Side-chain replacements in a minibinder against a RES family NAD+ phosphorylase

The target was a RES family NAD+ phosphorylase from Gammaproteobacteria.

Target sequence: MSFKSWLSYSGFSSKTSARPQDPLDNNSREFLASILDTCKTKVRKLSAGTMVWRAQAGSHNVASPDFHIDERVPYTFKRMKPDAEHSSDGRANTKGIPCLYVAADAETAIHEIRPWPSLVVSLGKLKLVRELKFIDFSESSDSEQFPYFFFNEPSADEIIKAVWAAMDFAFSWPVAESDSKSEYVPTQIISELIKSKGYDGIIYKSSIAKGRNYVLFNLNDAEVVQCDLFEVTKVKFDFEKLY

Starting binder sequence: MVYLQYGLMPFIIERTKDSSGKSSFKPVSMGYPPGAELTTRRVIDAILKANSDEDLKRRVIEVLR

Predicted complex (target, then binder):
């Protein structure tokens, strides 16, 4: 069985965001079942030794051996990973149950923390410790057929592509601060579903850089191998009048 | 009816044809945009200016590039 409509994600998102504590209704359960039926073609394997990046704002100060000035150094390898006590809600995890959010390249990782000029950044380079199986949401958004137009009733295949593209945008798109916790609920449910089936993580597009983001459900699936200190020197904004 | 899916912004677009076969388009339903108001306005403008199915696709794709 596949998705009922090209609007299926919008319906699921609307219900689960509005009443996040309610049990899932039958339409939501059928939506999740349709994710599982259609996700098998979205599996992407990344080899052991694949490099991924994680940026965090800030650095440590340590006393200079000469005692004239403190030195800035990057965060420690341990500090570059989340832990339960410092874990907040994310698109793929609930507070206190951390996932590892990384990027496919350093530039994307730095953009994802949304830095301001003069911010000092600790940039971790991590290595996947084994082959990992991801569900890749970004494939449908890379299609030559995006955006999707339906001049007739869409076929089952067209609906699948549209729904997966909507989910990719849901993982990638910024969440407003005012309702940020409830806005995470639909993607958190989907992530838990995927995790419950034994997949190691998910892949989605960055909305603010050209690269990809990965979520690793198990923090131990990547090992920090290098951490370097960066300073953000320039940020450019493009803007236009709405009216 | 024409259906357009761009990310999280579904559009339902009414298509009408005049006696000469020229199409016109009007958005009659759309989802809430997640903070992409400028893009949404440009897509709406592209819809209102289009004169055929092919022209609609071309204009919307150009906005979203």
């Amino acid at each position: 069985m596949s998705f009922k409509s090209w609007l299926s994600y919008s319906g699921f998102s609307s219900k689960t965001s509005a009443r996040p504590q309610d049990p899932l209704d039958n339409n939501s359960r059928e939506f999740l079942a349709s994710i599982l039926d259609t996700c098998k073609t979205k599996v992407r394997k990344l080899s052991a030794g694949t490099m991924v990046w994680r940026a965090q704002a800030g650095s440590h100060n340590v006393a200079s051996p000469d005692f004239h000035i403190d030195e800035r150094v990057p965060y420690t390898f341990k500090r570059m990973k989340p832990d339960a006590e410092h874990s907040s809600d994310g698109r793929a995890n609930t507070k206190g149950i951390p996932c590892l959010y990384v990027a496919a390249d350093a530039e994307t990782a730095i953009h994802e923390i949304r830095p301001w000029p003069s911010l000092v950044v600790s940039l971790g380079k991590l290595k996947l410790v084994r082959e990992l199986k991801f569900i890749d949401f970004s494939e449908s958004s890379d299609s030559e057929q995006f955006p999707y137009f339906f001049f007739n009733e869409p076929s089952a295949d067209e609906i699948i592509k549209a729904v997966w593209a909507a989910m990719d945008f849901a993982f990638s798109w910024p969440v407003a601060e005012s309702d940020s916790k409830s806005e995470y609920v639909p993607t958190q449910i989907i992530s838990e579903l995927i995790k419950s089936k034994g997949y190691d993580g998910i892949i989605y597009k960055s909305s603010i850089a050209k690269g990809r983001n990965y979520v690793l459900f198990n923090l131990n699936d990547a090992e920090v191998v290098q951490c370097d200190l960066f300073e953000v020197t320039k940020v450019k904004f493009d803007f236009e009048k709405l009216y | 009816m024409v259906y357009l899916q761009y990310g999280l912004m579904p559009f339902i677009i009414e298509r009408t044809k005049d006696s000469s076969g020229k199409s016109s388009f009007k958005p009659v339903s759309m989802g809430y945009p997640p903070g992409a108001e400028l893009t949404t306005r440009r897509v709406i403008d592209a819809i209102l200016k289009a004169n055929s199915d092919e022209d609609l696709k071309r204009r919307v794709i150009e906005v979203l590039r």

All structures and binding effects described here came from computation, not measurement.

The first mutant, Gln5Tyr + Leu56Glu, was predicted to be a worse binder than the starting sequence, which remained the working design. In the binder's first strand, Gln5 had rested against target Trp6 and Ala162 and made a backbone hydrogen bond to Tyr148. In its second helix, Leu56 had covered target Phe149 and Phe151. The mutant could not be placed reliably. Burying a carboxylate against two aromatic rings was a plausible cause, although neither replacement was tested alone.

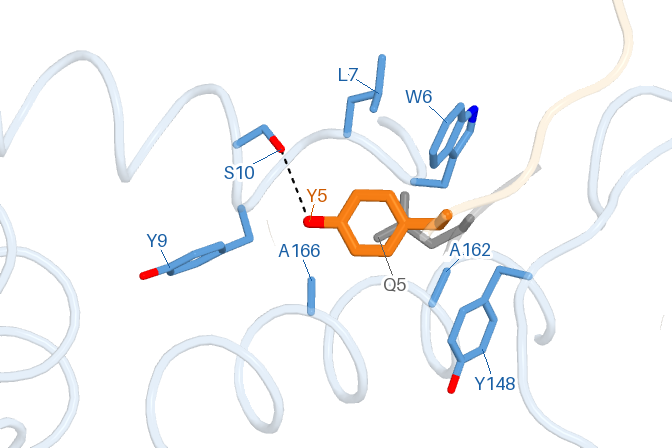
Gln5Tyr near target Trp6, Tyr148 and Ala162, with the old side chain gray, the new one orange and target residues blue. Each close-up shows one of several predicted models, with close polar atoms joined by dashes; only those that persist from model to model count as bonds in the text.

Leu38Tyr + Leu56Tyr reduced predicted binding. Leu38, in the binder's first helix, had lain against target Glu240, and Leu56 against the target's phenylalanine pair. No dependable model of the new complex emerged. Position 56 had now featured in two losses, suggesting that it might accept neither charge nor extra bulk.

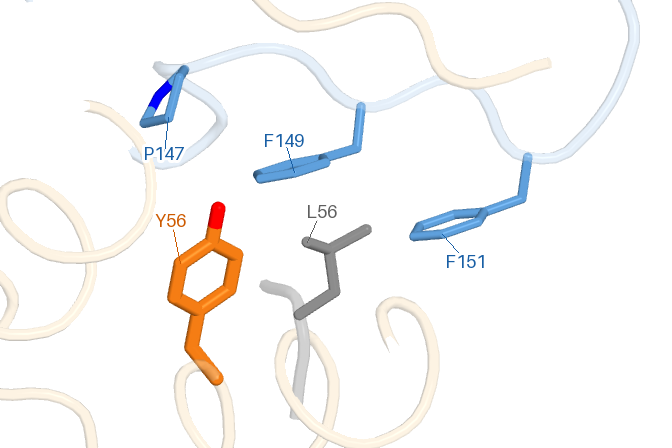
Leu56Tyr, superimposed on the earlier design's pose, with target Pro147, Phe149 and Phe151.

With Asp53Val + Ile61Val, affinity was expected to hold steady. Both second-helix positions kept their target partners, Phe151 for Val53 and Pro147 for Val61, so a small branched side chain seemed adequate at each. Binder Tyr3 gained contacts with target Asn152 and Glu153, while binder Leu56 lost Phe151. Like other neutral replacements, these were not carried forward.

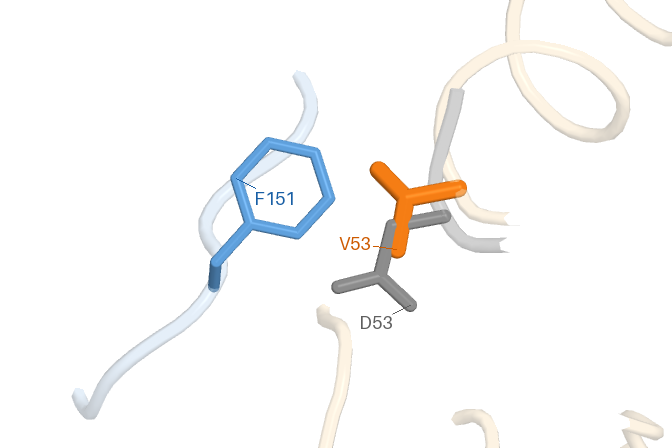
Asp53Val beside target Phe151.

The prediction for Gln5Tyr + Pro34Ala was essentially no change. Binder Tyr5 preserved the glutamine's contacts and added packing against target Tyr148 and Ala166, and binder Ile12 reached target Trp6. In a binder loop, Ala34 only grazed target Trp173, as proline had. Since tyrosine could be accommodated at position 5, Leu56Glu became the likelier cause of the first mutant's loss.

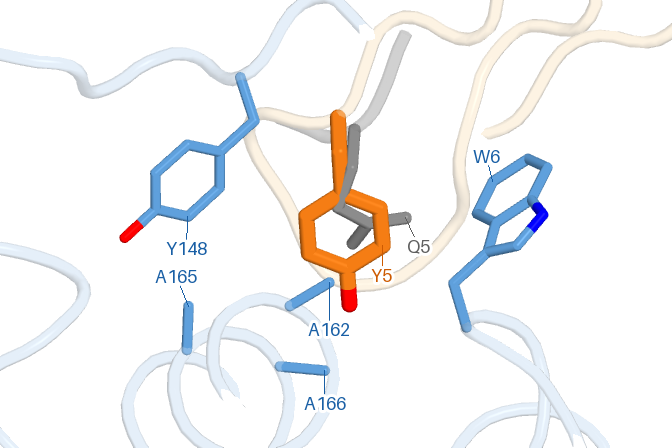
Gln5Tyr among target Trp6, Tyr148, Ala162 and Ala166.

Tyr3Phe + Leu8Asn gave no appreciable change in modelled binding. Binder Phe3 still lay against target Trp6 and Phe150 and kept the backbone hydrogen bond to Phe150, so the tyrosine hydroxyl appeared dispensable. In the binder loop after the first strand, Leu8 had touched target Tyr9, Phe169 and Ala170, whereas Asn8 reached only Phe169. Binder Tyr6 picked up target Pro147.

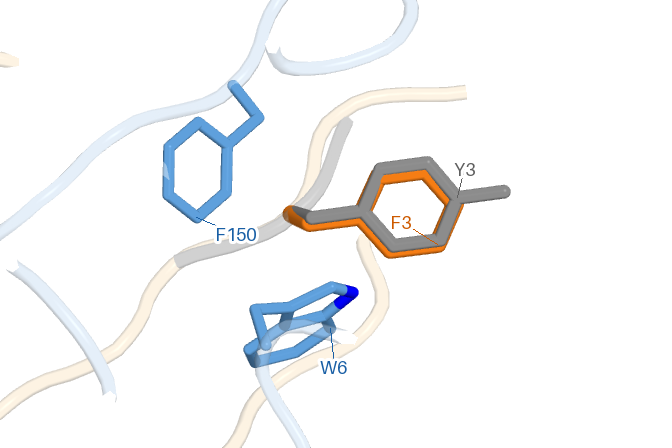
Tyr3Phe with target Trp6 and Phe150.

Tyr3Phe + Gln5Leu did essentially nothing to predicted binding. Binder Phe3 again kept its partners, and Leu5 met target Trp6 and Ala162 just as glutamine had. The hydrogen bonds to target Tyr148 and Phe150 survived. Because these joined backbone to backbone, they probably depended more on the strand's position than on its exact side chains.

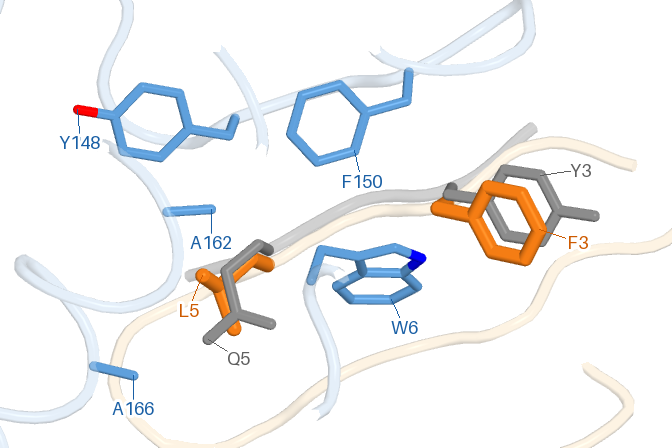
Gln5Leu and Tyr3Phe with target Trp6, Tyr148, Phe150 and Ala162.

When the binder carried Val2Arg + Leu4Asp, its computed affinity fell. In the first strand, Val2 had contacted target Phe151, and Leu4 target Pro147 and Phe149. The mutant's placement was uncertain, but both replacements introduced charge where the partners had been nonpolar. Such a surface would offer little compensation for stripping water from a charged group.

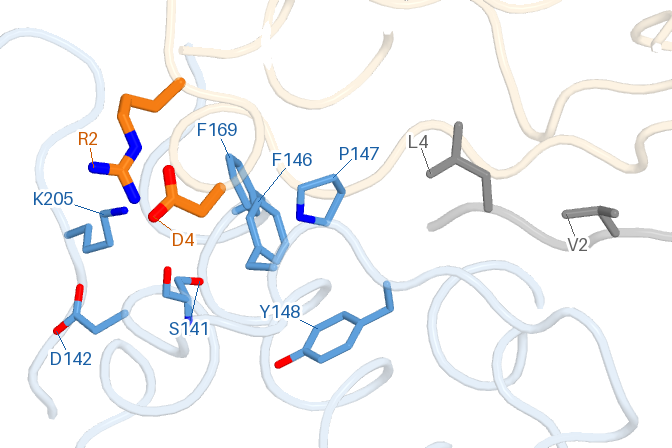
Leu4Asp and Val2Arg, superimposed on the earlier design's pose, with target residues including Phe146, Pro147 and Tyr148.

For Tyr6Phe + Arg15Met, the predicted result was a tie with the working design. First-strand Tyr6 had leaned on target Phe146, while Phe6 only brushed Phe146 and Pro147. In the binder's second strand, Met15 gave up arginine's marginal contact with target Phe151, and binder Leu4 also lost Pro147. These contacts seemed to contribute little.

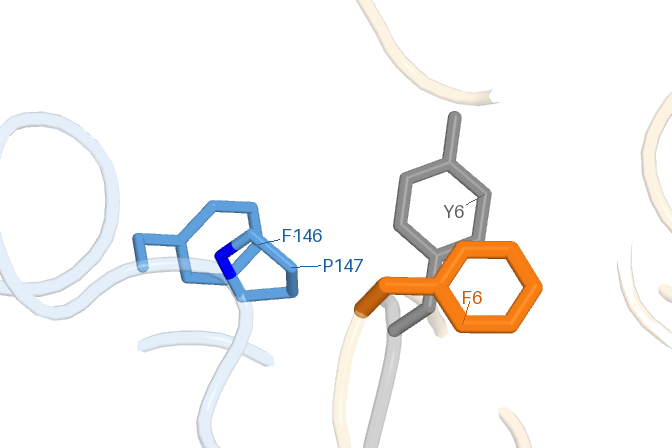
Tyr6Phe beside target Phe146 and Pro147.

Leu8Glu + Arg41Phe was predicted to be a weaker binder. Glutamate put a charge where binder Leu8 had met target Tyr9, Phe169 and Ala170. In the first helix, phenylalanine displaced an arginine that had both packed against and hydrogen-bonded to target Tyr243. Either change could have been costly, and no trustworthy bound structure was available to distinguish them.

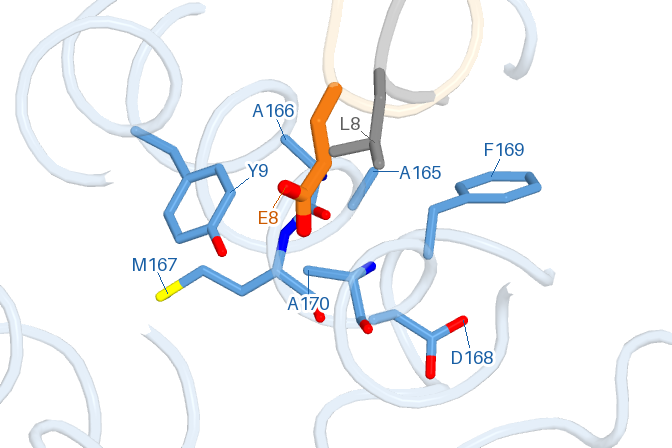
Leu8Glu, superimposed on the earlier design's pose, near target Tyr9, Phe169 and Ala170.

Leu8Ala + Leu64Val left modelled binding about where it was. Binder Ala8 retained only target Phe169, and Val64, in the second helix, still reached target Pro147. Both alanine and asparagine had now been tolerated at position 8. The preceding loss therefore probably reflected the new charge or the replacement of Arg41, more than the absence of leucine.

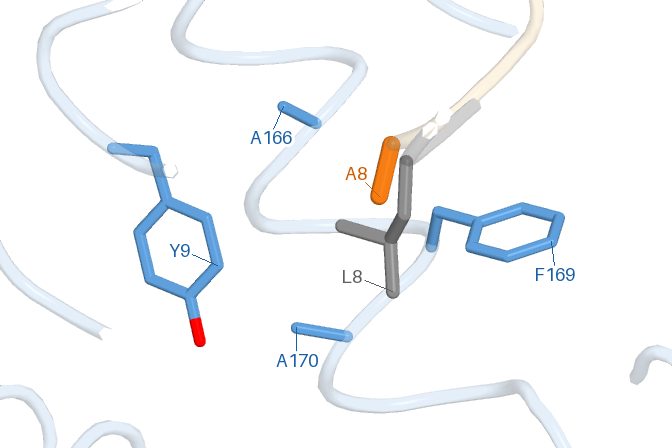
Leu8Ala with target Tyr9, Ala166, Phe169 and Ala170.

With Met1Glu + Tyr6Phe, expected affinity stayed level. The binder's first residue only skimmed target Phe150 and Phe151 before and after, which may explain why a charge was acceptable there. Binder Phe6 again made only glancing contacts. Binder Leu4 lost target Pro147, and binder Glu37 lost its hydrogen bond to target Tyr243, without evident cost.

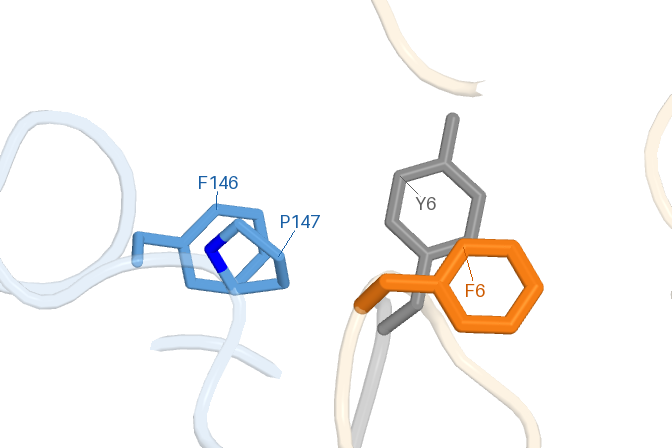
Tyr6Phe with target Phe146 and Pro147.

The prediction for Tyr3Met + Asp53Gly was a gain, and this mutant became the working design. Binder Met3 kept target Trp6 and Phe150, including the backbone hydrogen bond, and also reached Pro154. Gly53 retained just a trace of aspartate's contact with target Phe151, and the Leu4 and Glu37 contacts lost in the previous mutant disappeared again. Flexible, nonpolar methionine may have fitted among the target's rings better than tyrosine, but its effect was not separated from that of glycine.

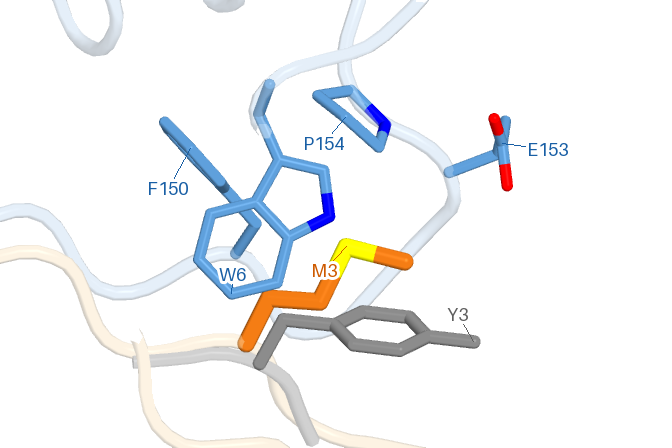
Tyr3Met among target Trp6, Phe150, Glu153 and Pro154.

Met3Ser + Phe11Ser was predicted to be a far worse binder than the new working design. Met3 had spanned target Trp6, Phe150 and Pro154, while Phe11, in the binder's second strand, had lightly touched Trp6. The mutant had no well-defined binding position. Serine was probably too small and polar to fill methionine's place, and losing Phe11 may also have loosened the binder's own fold.

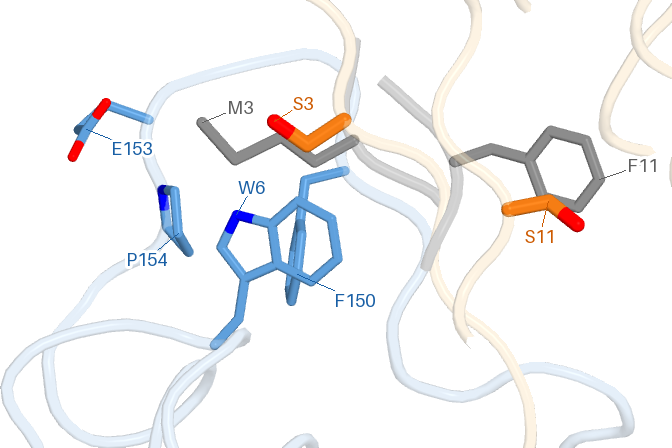
Met3Ser and Phe11Ser with target Trp6, Phe150 and Pro154.

Gln5Trp + Leu38His reduced computed binding. Binder Gln5 had sat among target Trp6, Tyr148 and Ala162, and Leu38 against target Glu240, but the new contacts could not be established. Position 5 had accepted leucine and tyrosine, so tryptophan may have exceeded the available room. Alternatively, position 38 mattered, since both mutants that put a ring there had lost ground.

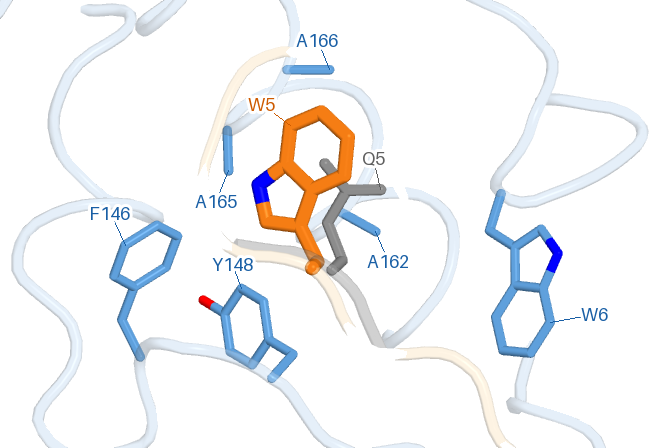
Gln5Trp near target Trp6, Phe146, Tyr148 and Ala162.

When the binder carried Ala36Asp + Lys57Gln, its predicted affinity fell sharply. Loop residue Ala36 had rested on target Trp173, and second-helix Lys57 had lain across target Phe149 and Phe151. No reliable complex was obtained. Aspartate may have been poorly suited to the indole surface, while glutamine lacked both the long hydrocarbon stem and the positive charge that can make lysine a good partner for aromatic rings.

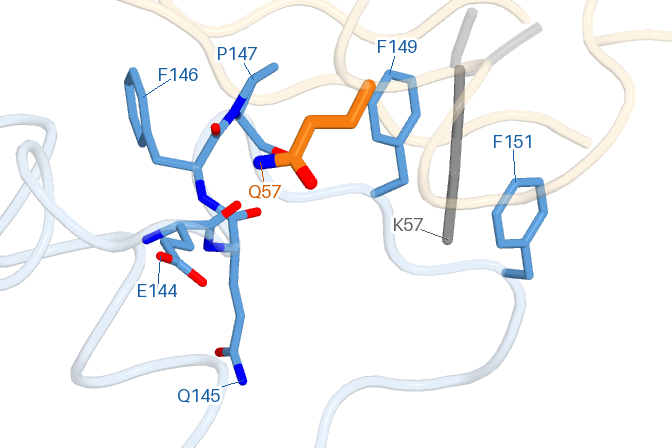
Lys57Gln, superimposed on the earlier design's pose, near target Pro147, Phe149 and Phe151.

For Arg42Tyr + Lys57Trp, the modelled result was a large loss. Tyrosine could not reproduce the salt bridge from first-helix Arg42 to target Glu240, and tryptophan put a bulky ring where Lys57 had met the target's phenylalanines. The bound arrangement was again unresolved. Two large losses now involved binder Lys57, suggesting that it mattered, although each included another potentially damaging replacement.

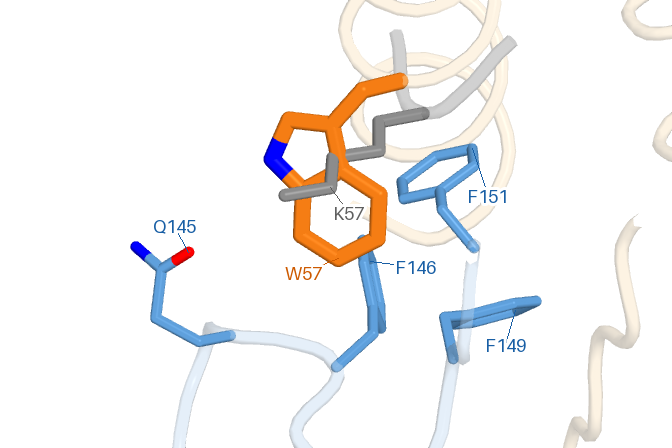
Lys57Trp with target Gln145, Phe146, Phe149 and Phe151.

Pro10Trp + Gly53Asp was predicted to be a far better binder and became the working design. In the binder's second strand, Trp10 contacted target Trp6 and Leu7, as proline had, while the restored Asp53 settled back against target Phe151. Binder Gln5 gained a hydrogen bond to the backbone of target Ala162, and binder Tyr6 added target Pro147 and Phe169. The unchanged partners at position 10 did not explain so large a gain. The broad indole may have covered them more fully, or removing proline may have regularized the strand, but Asp53 could also have contributed.

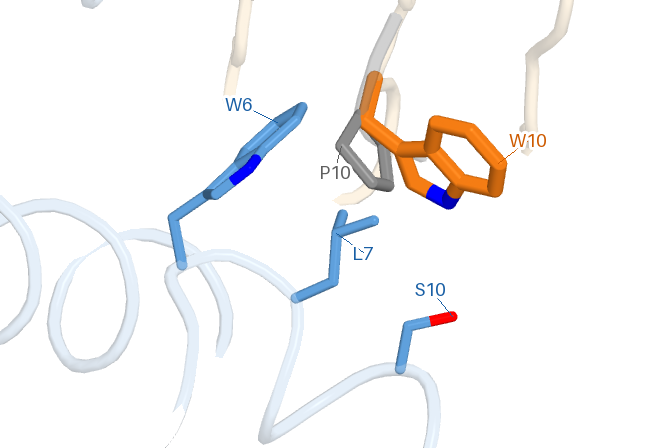
Pro10Trp beside target Trp6, Leu7 and Ser10.

This mutant was the best design overall. It differed from the start only by Tyr3Met + Pro10Trp and was predicted to bind far better, with a confidently modelled interface.

Final binder sequence: MVMLQYGLMWFIIERTKDSSGKSSFKPVSMGYPPGAELTTRRVIDAILKANSDEDLKRRVIEVLR

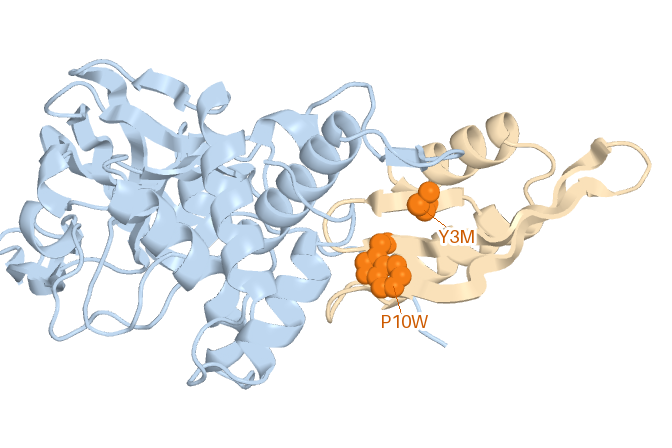
The final complex, with the target pale blue, the binder pale orange and the side chains that differ from the start as orange spheres.

The predictions favored a binder that paired its first strand with the backbone of target Tyr148 and Phe150 and covered the surrounding aromatic surface with largely nonpolar side chains. Around target Trp6, the preferred combination was flexible methionine at binder position 3 and broad tryptophan at 10, with glutamine, leucine or tyrosine acceptable at 5. Over target Pro147, Phe149 and Phe151, the best model kept aliphatic residues at binder positions 2, 4, 56, 60, 61 and 64, together with Asp53 and the long side chain of Lys57. It also kept small Ala36 against target Trp173, Leu38 and positively charged Arg42 at target Glu240, and Arg41 hydrogen-bonded to the backbone of target Leu242.

Binder positions 1, 6, 15 and 34 tolerated the changes tried, as did 8 when it stayed uncharged. The predictions disfavored mutants with new charges at 2, 4, 8, 36 or 56, serines at 3 and 11, tryptophan at 5, rings at 38 or 56, or replacements of Arg41, Arg42 or Lys57. Because every replacement was tested with a partner, these preferences for individual positions remained inferences.